Researcher: The target is the bacterial mRNA interferase YafQ: MLIIQTTKQFEKDYKKIFKSGQKDMEKIKKIMTQLANSEQLEEKHRDHILIGNHIGRRECHIESDWLLIYRFIDEDKIRFERTGSHSELFS

The starting antibody Fv, numbered sequentially along each chain, is: VH: EVQLQESGPGLVKPGGSLSLSCAASGFTLRYRIMSWVRQTPERGLEWVAYIDRLGDVLYAPSTVKGRFTVSRDNAKNTLYLQMNSLTSEDTAVYYCAAHHLKSSGYLAYWGQGTLVTVSS VL: DIQMTQSPASLSASVGDRVTITCRASENIGDDLAWYQQKPGKSPKLLVYNADDLAEGVPSRFSGSGSGTDFSLTISSLQPEDFATYYCQHSSRYTTTFGSGTKLEIK

Modelled complex:
Amino acid sequence: MLIIQTTKQFEKDYKKIFKSGQKDMEKIKKIMTQLANSEQLEEKHRDHILIGNHIGRRECHIESDWLLIYRFIDEDKIRFERTGSHSELFS
Amino acid sequence: EVQLQESGPGLVKPGGSLSLSCAASGFTLRYRIMSWVRQTPERGLEWVAYIDRLGDVLYAPSTVKGRFTVSRDNAKNTLYLQMNSLTSEDTAVYYCAAHHLKSSGYLAYWGQGTLVTVSS
Amino acid sequence: DIQMTQSPASLSASVGDRVTITCRASENIGDDLAWYQQKPGKSPKLLVYNADDLAEGVPSRFSGSGSGTDFSLTISSLQPEDFATYYCQHSSRYTTTFGSGTKLEIK
């Protein structure tokens, strides 16, 4: 299992979604656990290289407009960097 | 000792195909973003593609898309480049390179390079 | 895409000289810049990453500086083995771009 890291901005993003009460946070926890266990996600989650700034970032979909941005660090870590809607992350 | 070694030089006619391999020793490819980079005197260094640790590939726009395929075999510690529909503009020295583990945008280790010549 | 303008294209210098090579990005790339050295018939070698971090095994006479759009590589006291071509590279986009190179020749 990879060591999980988060950024300060991820913690803010997560907390905002949690406090909204509009999303099932068990969905994102399940996906994060699968990624940390090096499991391949189901096709519906569209896990892929994130195009744009900074080589090495990846994106997957918790839901169609609920994204999770992450990257691998060293041999043993995964860092979750952002989560939210397309407009919130790419505005 | 860390080493990357590309397959030997290739000569191919326009429209033909060629496969390159890159064997790594002294480190494992498994955790690395890997790239193919090519070089000519006229165009200098030109990034071709990279493949991440999960096997997803991002290709340089327009010049190689649809003609080149990158793959990796972590069990064999080897990176591959399949080149199809070659033209004289694809003549270059081809390098494989391993990205830096912590600063993944940078090419920490380079192979010695292999010459690909596309000529009638 | 981000263009990298390298200058000078070539430079003649003597052993012991202080040499500075510059690289300019067409837009702000923060510190997402690397420098490589390439000797004739050899592959490139990483010298500097993140604009000012020295790669492992690189002599301390090499240093990088800059941020944003303007970057430089300095060799504080040129050695015979430093005659080579030097390239900058940005890493802030999915398509990485190299500068056209600066050839450093012995005077």
């Amino acid at each position: 299992m990879l060591i999980i890291q988060t950024t300060k901005q991820f913690e803010k993003d997560y907390k905002k979604i949690f406090k909204s009460g509009q999303k099932d946070m068990e969905k994102i926890k399940k996906i994060m656990t699968q990624l940390a266990n090096s499991e391949q996600l189901e096709e519906k989650h569209r896990d892929h290289i994130l195009i744009g700034n900074h080589i090495g970032r990846r994106e997957c979909h918790i839901e169609s407009d609920w994204l999770l941005i992450y990257r691998f660090i060293d041999e043993d870590k995964i860092r979750f960097e952002r989560t939210g809607s397309h407009s919130e992350l790419f505005s | 000792e860390v080493q990357l070694q590309e397959s030997g030089p290739g000569l191919v006619k326009p429209g033909g195909s060629l496969s390159l391999s890159c064997a790594a020793s002294g480190f494992t490819l498994r955790y690395r973003i890997m790239s193919w980079v090519r070089q000519t005197p006229e165009r200098g260094l030109e990034w071709v593609a990279y493949i991440d640790r999960l096997g997803d590939v991002l290709y340089a726009p327009s010049t190689v898309k649809g003609r080149f395929t990158v793959s990796r075999d972590n069990a064999k510690n080897t990176l591959y480049l399949q080149m199809n529909s070659l033209t004289s503009e694809d003549t270059a020295v081809y390098y494989c390179a391993a990205h830096h583990l912590k600063s993944s945008g940078y090419l920490a280790y380079w192979g010695q390079g292999t010459l690909v010549t596309v000529s009638s | 895409d981000i263009q990298m303008t390298q200058s000078p294209a070539s430079l003649s210098a003597s052993v012991g000289d202080r040499v500075t090579i510059t690289c300019r990005a067409s837009e702000n790339i923060g510190d997402d810049l690397a420098w490589y050295q390439q000797k004739p018939g050899k592959s490139p070698k990483l010298l500097v990453y993140n604009a000012d971090d020295l790669a492992e095994g690189v002599p301390s006479r090499f240093s990088g500086s800059g941020s944003g759009t303007d970057f430089s590589l300095t060799i504080s006291s040129l050695q015979p083995e430093d005659f080579a071509t030097y390239y900058c590279q940005h890493s802030s986009r999915y398509t990485t771009t190299f500068g056209s190179g600066t050839k450093l020749e012995i005077k």

Modeller: All structures and outcomes here are computed predictions, and none has been measured experimentally.

Researcher: What is the expected effect of heavy D52F on binding?

Modeller: It is expected to diminish binding. Heavy D52, in CDR-H2, lies against target I49 and forms a salt bridge with target R58. Phenylalanine cannot supply that charge, and the variant has no reliable pose. The starting design remains our template, the best so far.

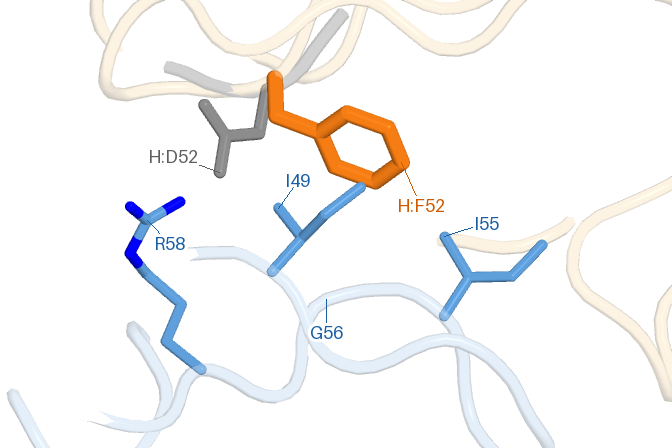
Heavy D52F near target I49, I55, G56 and R58, with the old side chain gray, the new one orange and the target blue. Only one of the repeated predictions is pictured each time, with dashes for its possible hydrogen bonds; a bond that most other predictions lack is treated as absent in the text.

Researcher: What are heavy D56L and L58V together likely to do?

Modeller: Likely diminish binding sharply, so neither is kept. Both original CDR-H2 residues touch target I49, and heavy D56 also pairs with target R58. The variant cannot be placed with confidence. I suspect the lost charge, but the shorter valine could contribute.

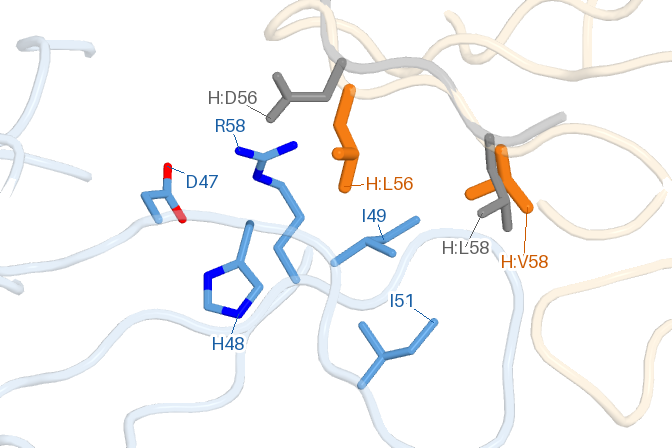
Heavy D56L and L58V near target D47, H48, I49, I51 and R58.

Researcher: Were the binder to carry light Y94G, how would it fare?

Modeller: Likely better than the template, which now takes on this swap. In CDR-L3, the tyrosine rests on target I51 and makes a backbone hydrogen bond with target G52. Glycine bonds to the backbone of target N53 instead, and light R93 settles against target G52. Glycine's flexibility may let the loops fit more closely.

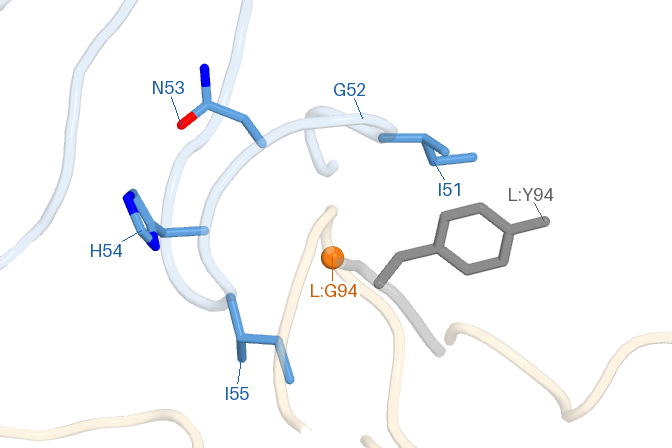
Light Y94G beside target I51, G52, N53, H54 and I55.

Researcher: Would light R93K be a step backward?

Modeller: No, the prediction is more like standing still, and the arginine stays. It lies against target G52 and bonds to it backbone to backbone, while lysine only grazes target G52 and N53. The contacts don't explain why that costs so little.

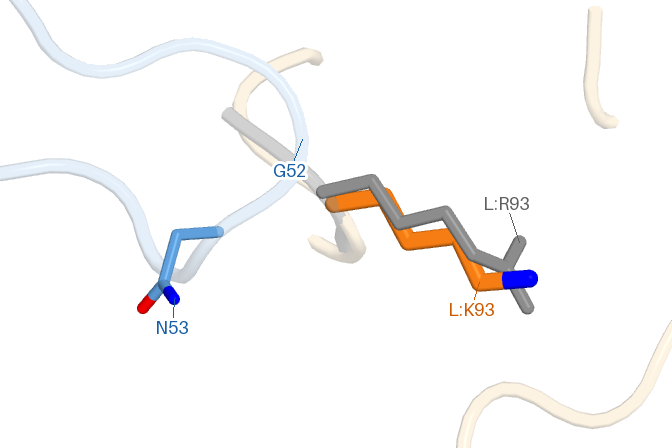
Light R93K beside target G52 and N53.

Researcher: Could heavy L54E cost the binder some grip?

Modeller: Yes, the predicted grip loosens, so leucine stays. Both side chains sit against target R58 and F72, but glutamate gains no salt bridge with the arginine. This CDR-H2 position probably suits a nonpolar group better than a charge.

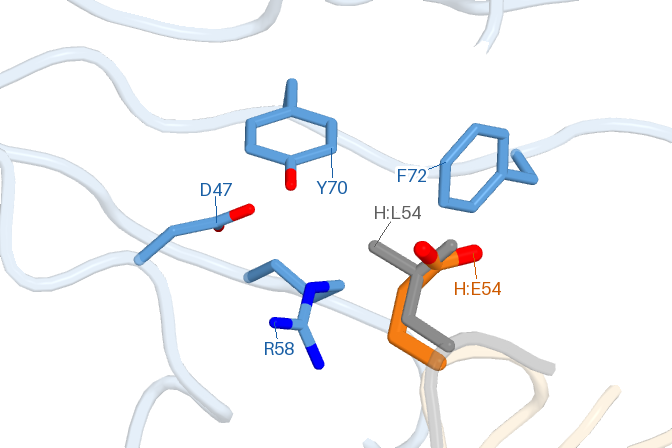
Heavy L54E among target D47, R58, Y70 and F72.

Researcher: What effect should we expect from heavy L54Y?

Modeller: It is expected to diminish binding greatly, and is dropped. Tyrosine touches the same target residues, R58 and F72, so the contacts alone don't explain the loss. Taken with glutamate, it suggests that leucine's modest size and nonpolar tip both matter.

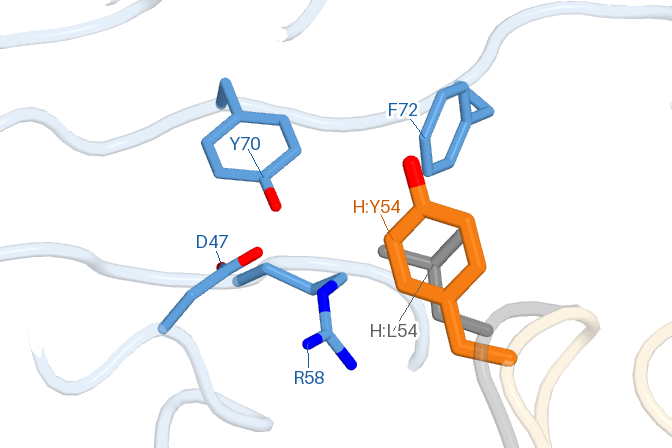
Heavy L54Y among target D47, R58, Y70 and F72.

Researcher: What is heavy D52F with light R93Q likely to do?

Modeller: Likely diminish binding, so the template stands. Phenylalanine contacts target I49, I55 and G56 but gives up the salt bridge to target R58. Glutamine keeps the backbone bond to target G52 without the packing, and light G94 shifts its bond from target N53 to G52. Since heavy D52F also hurts alone, the missing charge is the likelier cause.

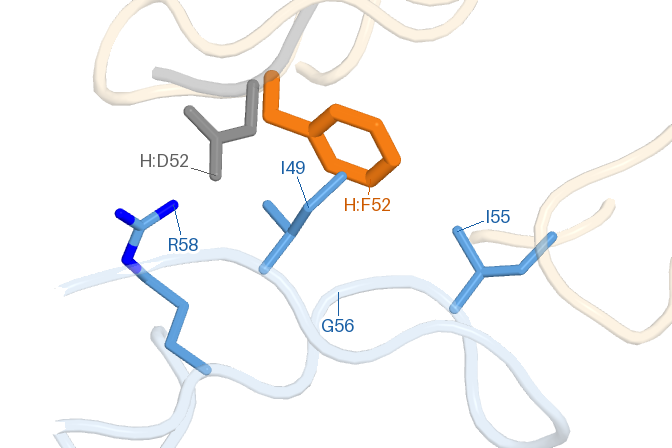
Heavy D52F near target I49, I55, G56 and R58.

Researcher: How would a variant with heavy S104P fare?

Modeller: Likely better than the template, and it is carried forward. This CDR-H3 serine hydrogen-bonds to the backbone of target I55, whereas proline presses against target R71. The ring may repay the lost bond through packing or by stiffening the loop.

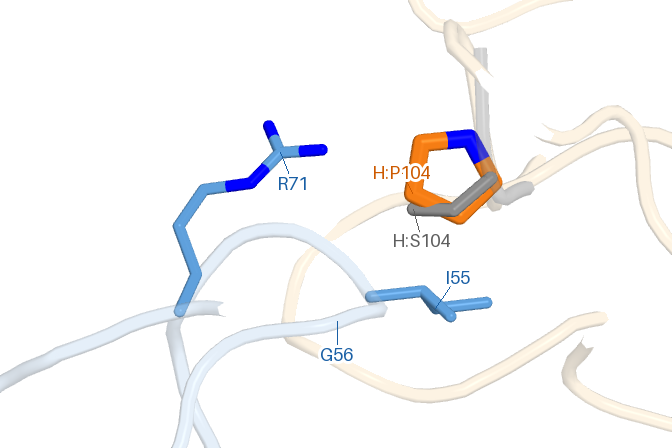
Heavy S104P near target I55, G56 and R71.

Researcher: Would heavy D56K set the binder back?

Modeller: Yes, predicted binding worsens greatly, and we keep the aspartate. It touches target I49 and pairs with target R58, while the lysine variant finds no dependable pose. Placing a positive charge beside that arginine plausibly turns attraction into repulsion.

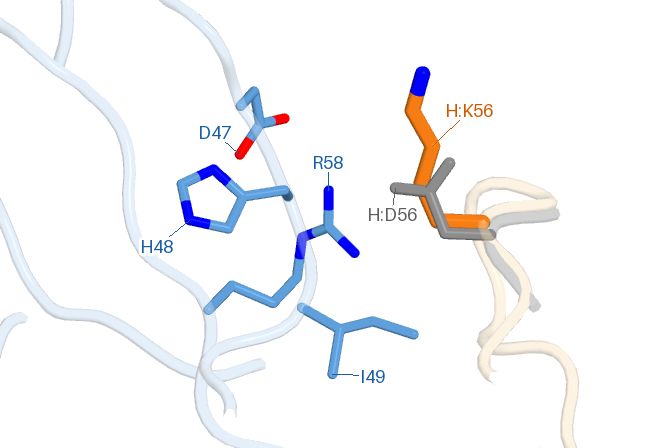
Heavy D56K near target D47, H48, I49 and R58.

Researcher: Could heavy D52N with light R93K loosen the grip?

Modeller: Yes, by a large margin in the prediction, so both are dropped. The pose becomes too uncertain to tell what replaces the salt bridge to target R58 or the backbone bond to target G52. Light R93K alone is neutral on an earlier template, which points to heavy D52N. Asparagine has nearly aspartate's shape, so the charge itself seems to count.

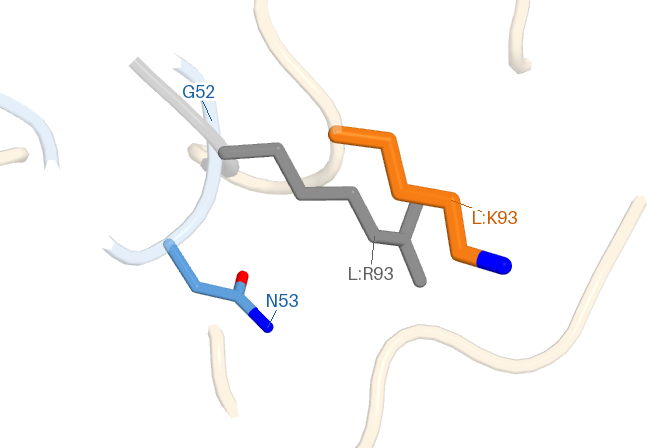
Light R93K beside target G52 and N53.

Researcher: What is the expected effect of light R93Q alone?

Modeller: Essentially none is expected, and the template is unchanged. Glutamine keeps arginine's packing and backbone bond at target G52, and adds a backbone bond to target N53. This position seems to work through its main chain, which further implicates heavy D52F in their joint variant.

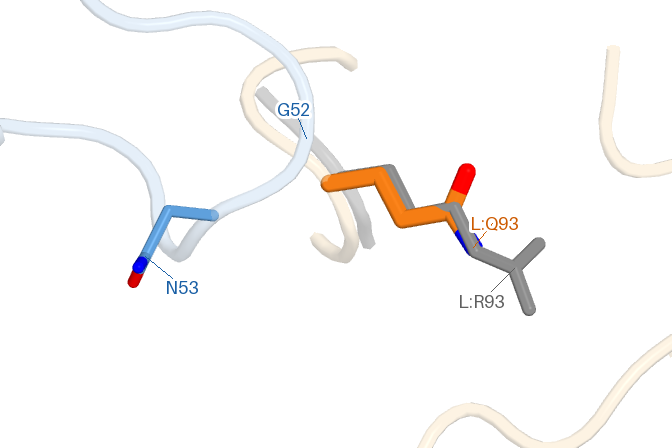
Light R93Q beside target G52 and N53.

Researcher: What are heavy Y31N and R53F likely to do?

Modeller: Likely diminish binding severely, and neither is kept. Heavy Y31, in CDR-H1, rests on target E75. Heavy R53, in CDR-H2, lies against target F72 and hydrogen-bonds to the backbone of target D74, which a phenylalanine side chain cannot do. No trustworthy pose emerges, and I cannot divide the blame.

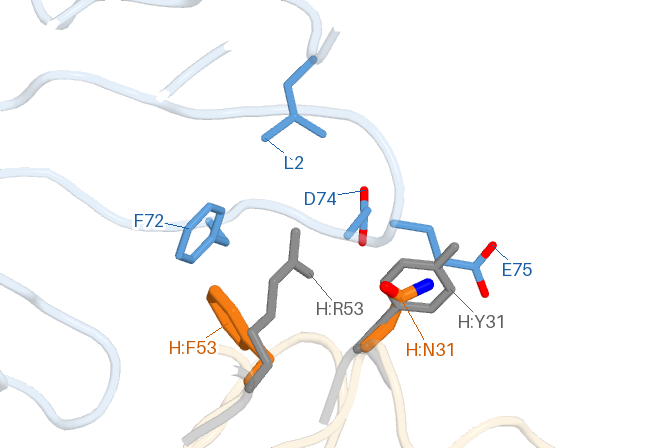
Heavy R53F and Y31N, laid onto the earlier design's pose, near target L2, F72, D74 and E75.

Researcher: Were it to carry heavy K102E and light S91G, how would it compare?

Modeller: Likely better, and both join the template. In CDR-H3, the lysine forms a salt bridge with target D74. Glutamate puts a like charge near that aspartate, normally a penalty, but its backbone hydrogen-bonds to target R71. In CDR-L3, the serine only brushes target I55, and glycine brushes target H54 too. Light R93 also gains a backbone bond to target N53. The new backbone bonds may outweigh the repulsion, though neither swap can be credited alone.

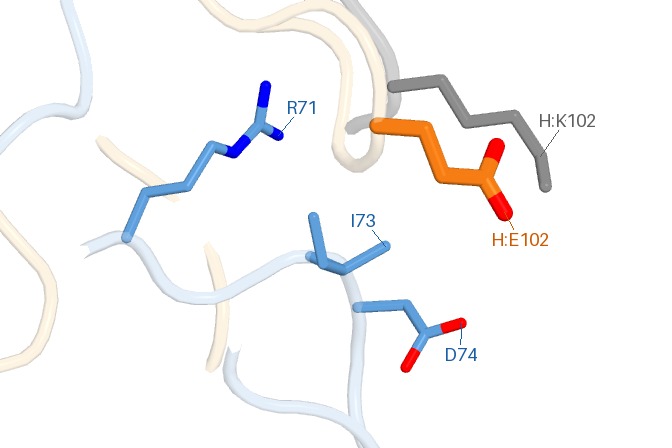
Heavy K102E near target R71, I73 and D74.

Researcher: Would heavy L58I with light R93K be a step backward?

Modeller: No, predicted binding holds about level, so neither is adopted. The leucine now touches target I51, and isoleucine reaches both target I49 and I51. Lysine preserves arginine's contacts with target G52 and N53. Both swaps conserve the chemistry, which may be why little changes.

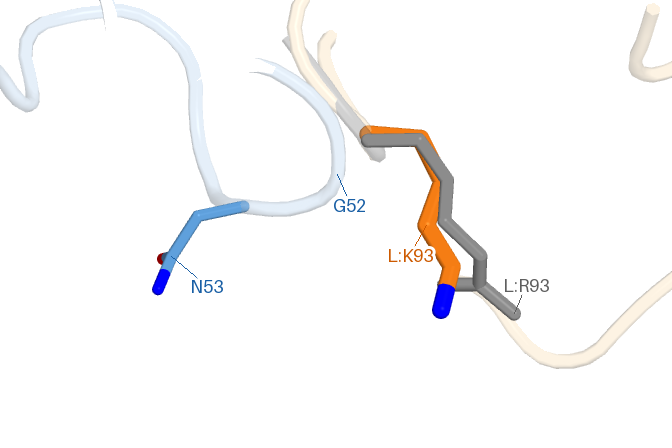
Light R93K beside target G52 and N53.

Researcher: Could light I29V cost any grip?

Modeller: No, the modelled grip stays about as before, and the template keeps isoleucine. Neither residue at this CDR-L1 position makes lasting contact with the target.

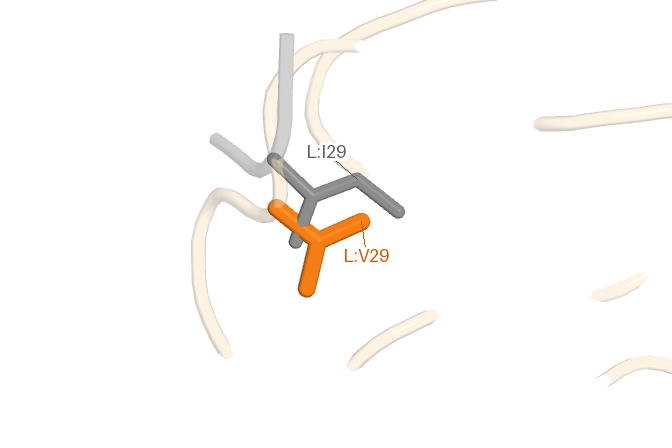
Light I29V, with no target residue close enough to be drawn.

Researcher: Which design comes out best, and what does this target want?

Modeller: The best carries heavy K102E and S104P with light S91G and Y94G. It is predicted to bind far better than the start, with a confidently modelled interface: VH: EVQLQESGPGLVKPGGSLSLSCAASGFTLRYRIMSWVRQTPERGLEWVAYIDRLGDVLYAPSTVKGRFTVSRDNAKNTLYLQMNSLTSEDTAVYYCAAHHLESPGYLAYWGQGTLVTVSS VL: DIQMTQSPASLSASVGDRVTITCRASENIGDDLAWYQQKPGKSPKLLVYNADDLAEGVPSRFSGSGSGTDFSLTISSLQPEDFATYYCQHGSRGTTTFGSGTKLEIK

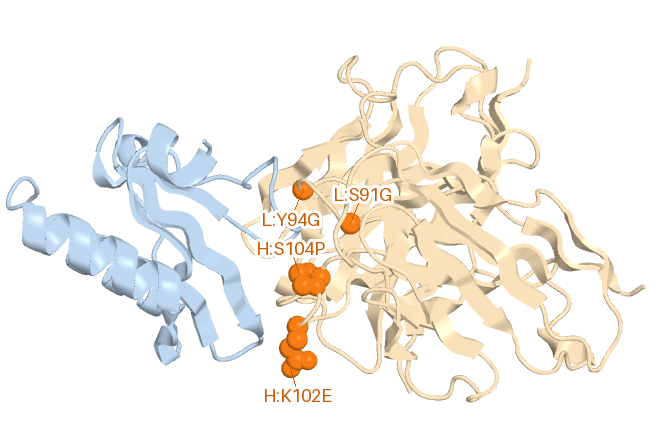
The final complex, with the target pale blue, the binder pale orange and side chains that differ from the start as orange spheres.

Modeller: The predictions favor aspartates at heavy 52 and 56, paired with target R58, and leucine at heavy 54 against target R58 and F72. Heavy 58 takes leucine or isoleucine near target I51. Heavy Y31 and R53, facing target E75, F72 and D74, are best retained, though they are only changed together. Heavy Y50 on target I55, heavy L101 on target D74 and light D32 bonded to target H54 also contribute contacts, but are untested.

Along target G52 and N53, the predictions favor backbone pairing, with glycine at light 94 and room for arginine, lysine or glutamine at light 93. They favor proline at heavy 104 against target I55 and R71, and glutamate at heavy 102 and glycine at light 91 as a pair. They argue against removing or reversing the negative charges beside target R58, and against glutamate or tyrosine at heavy 54.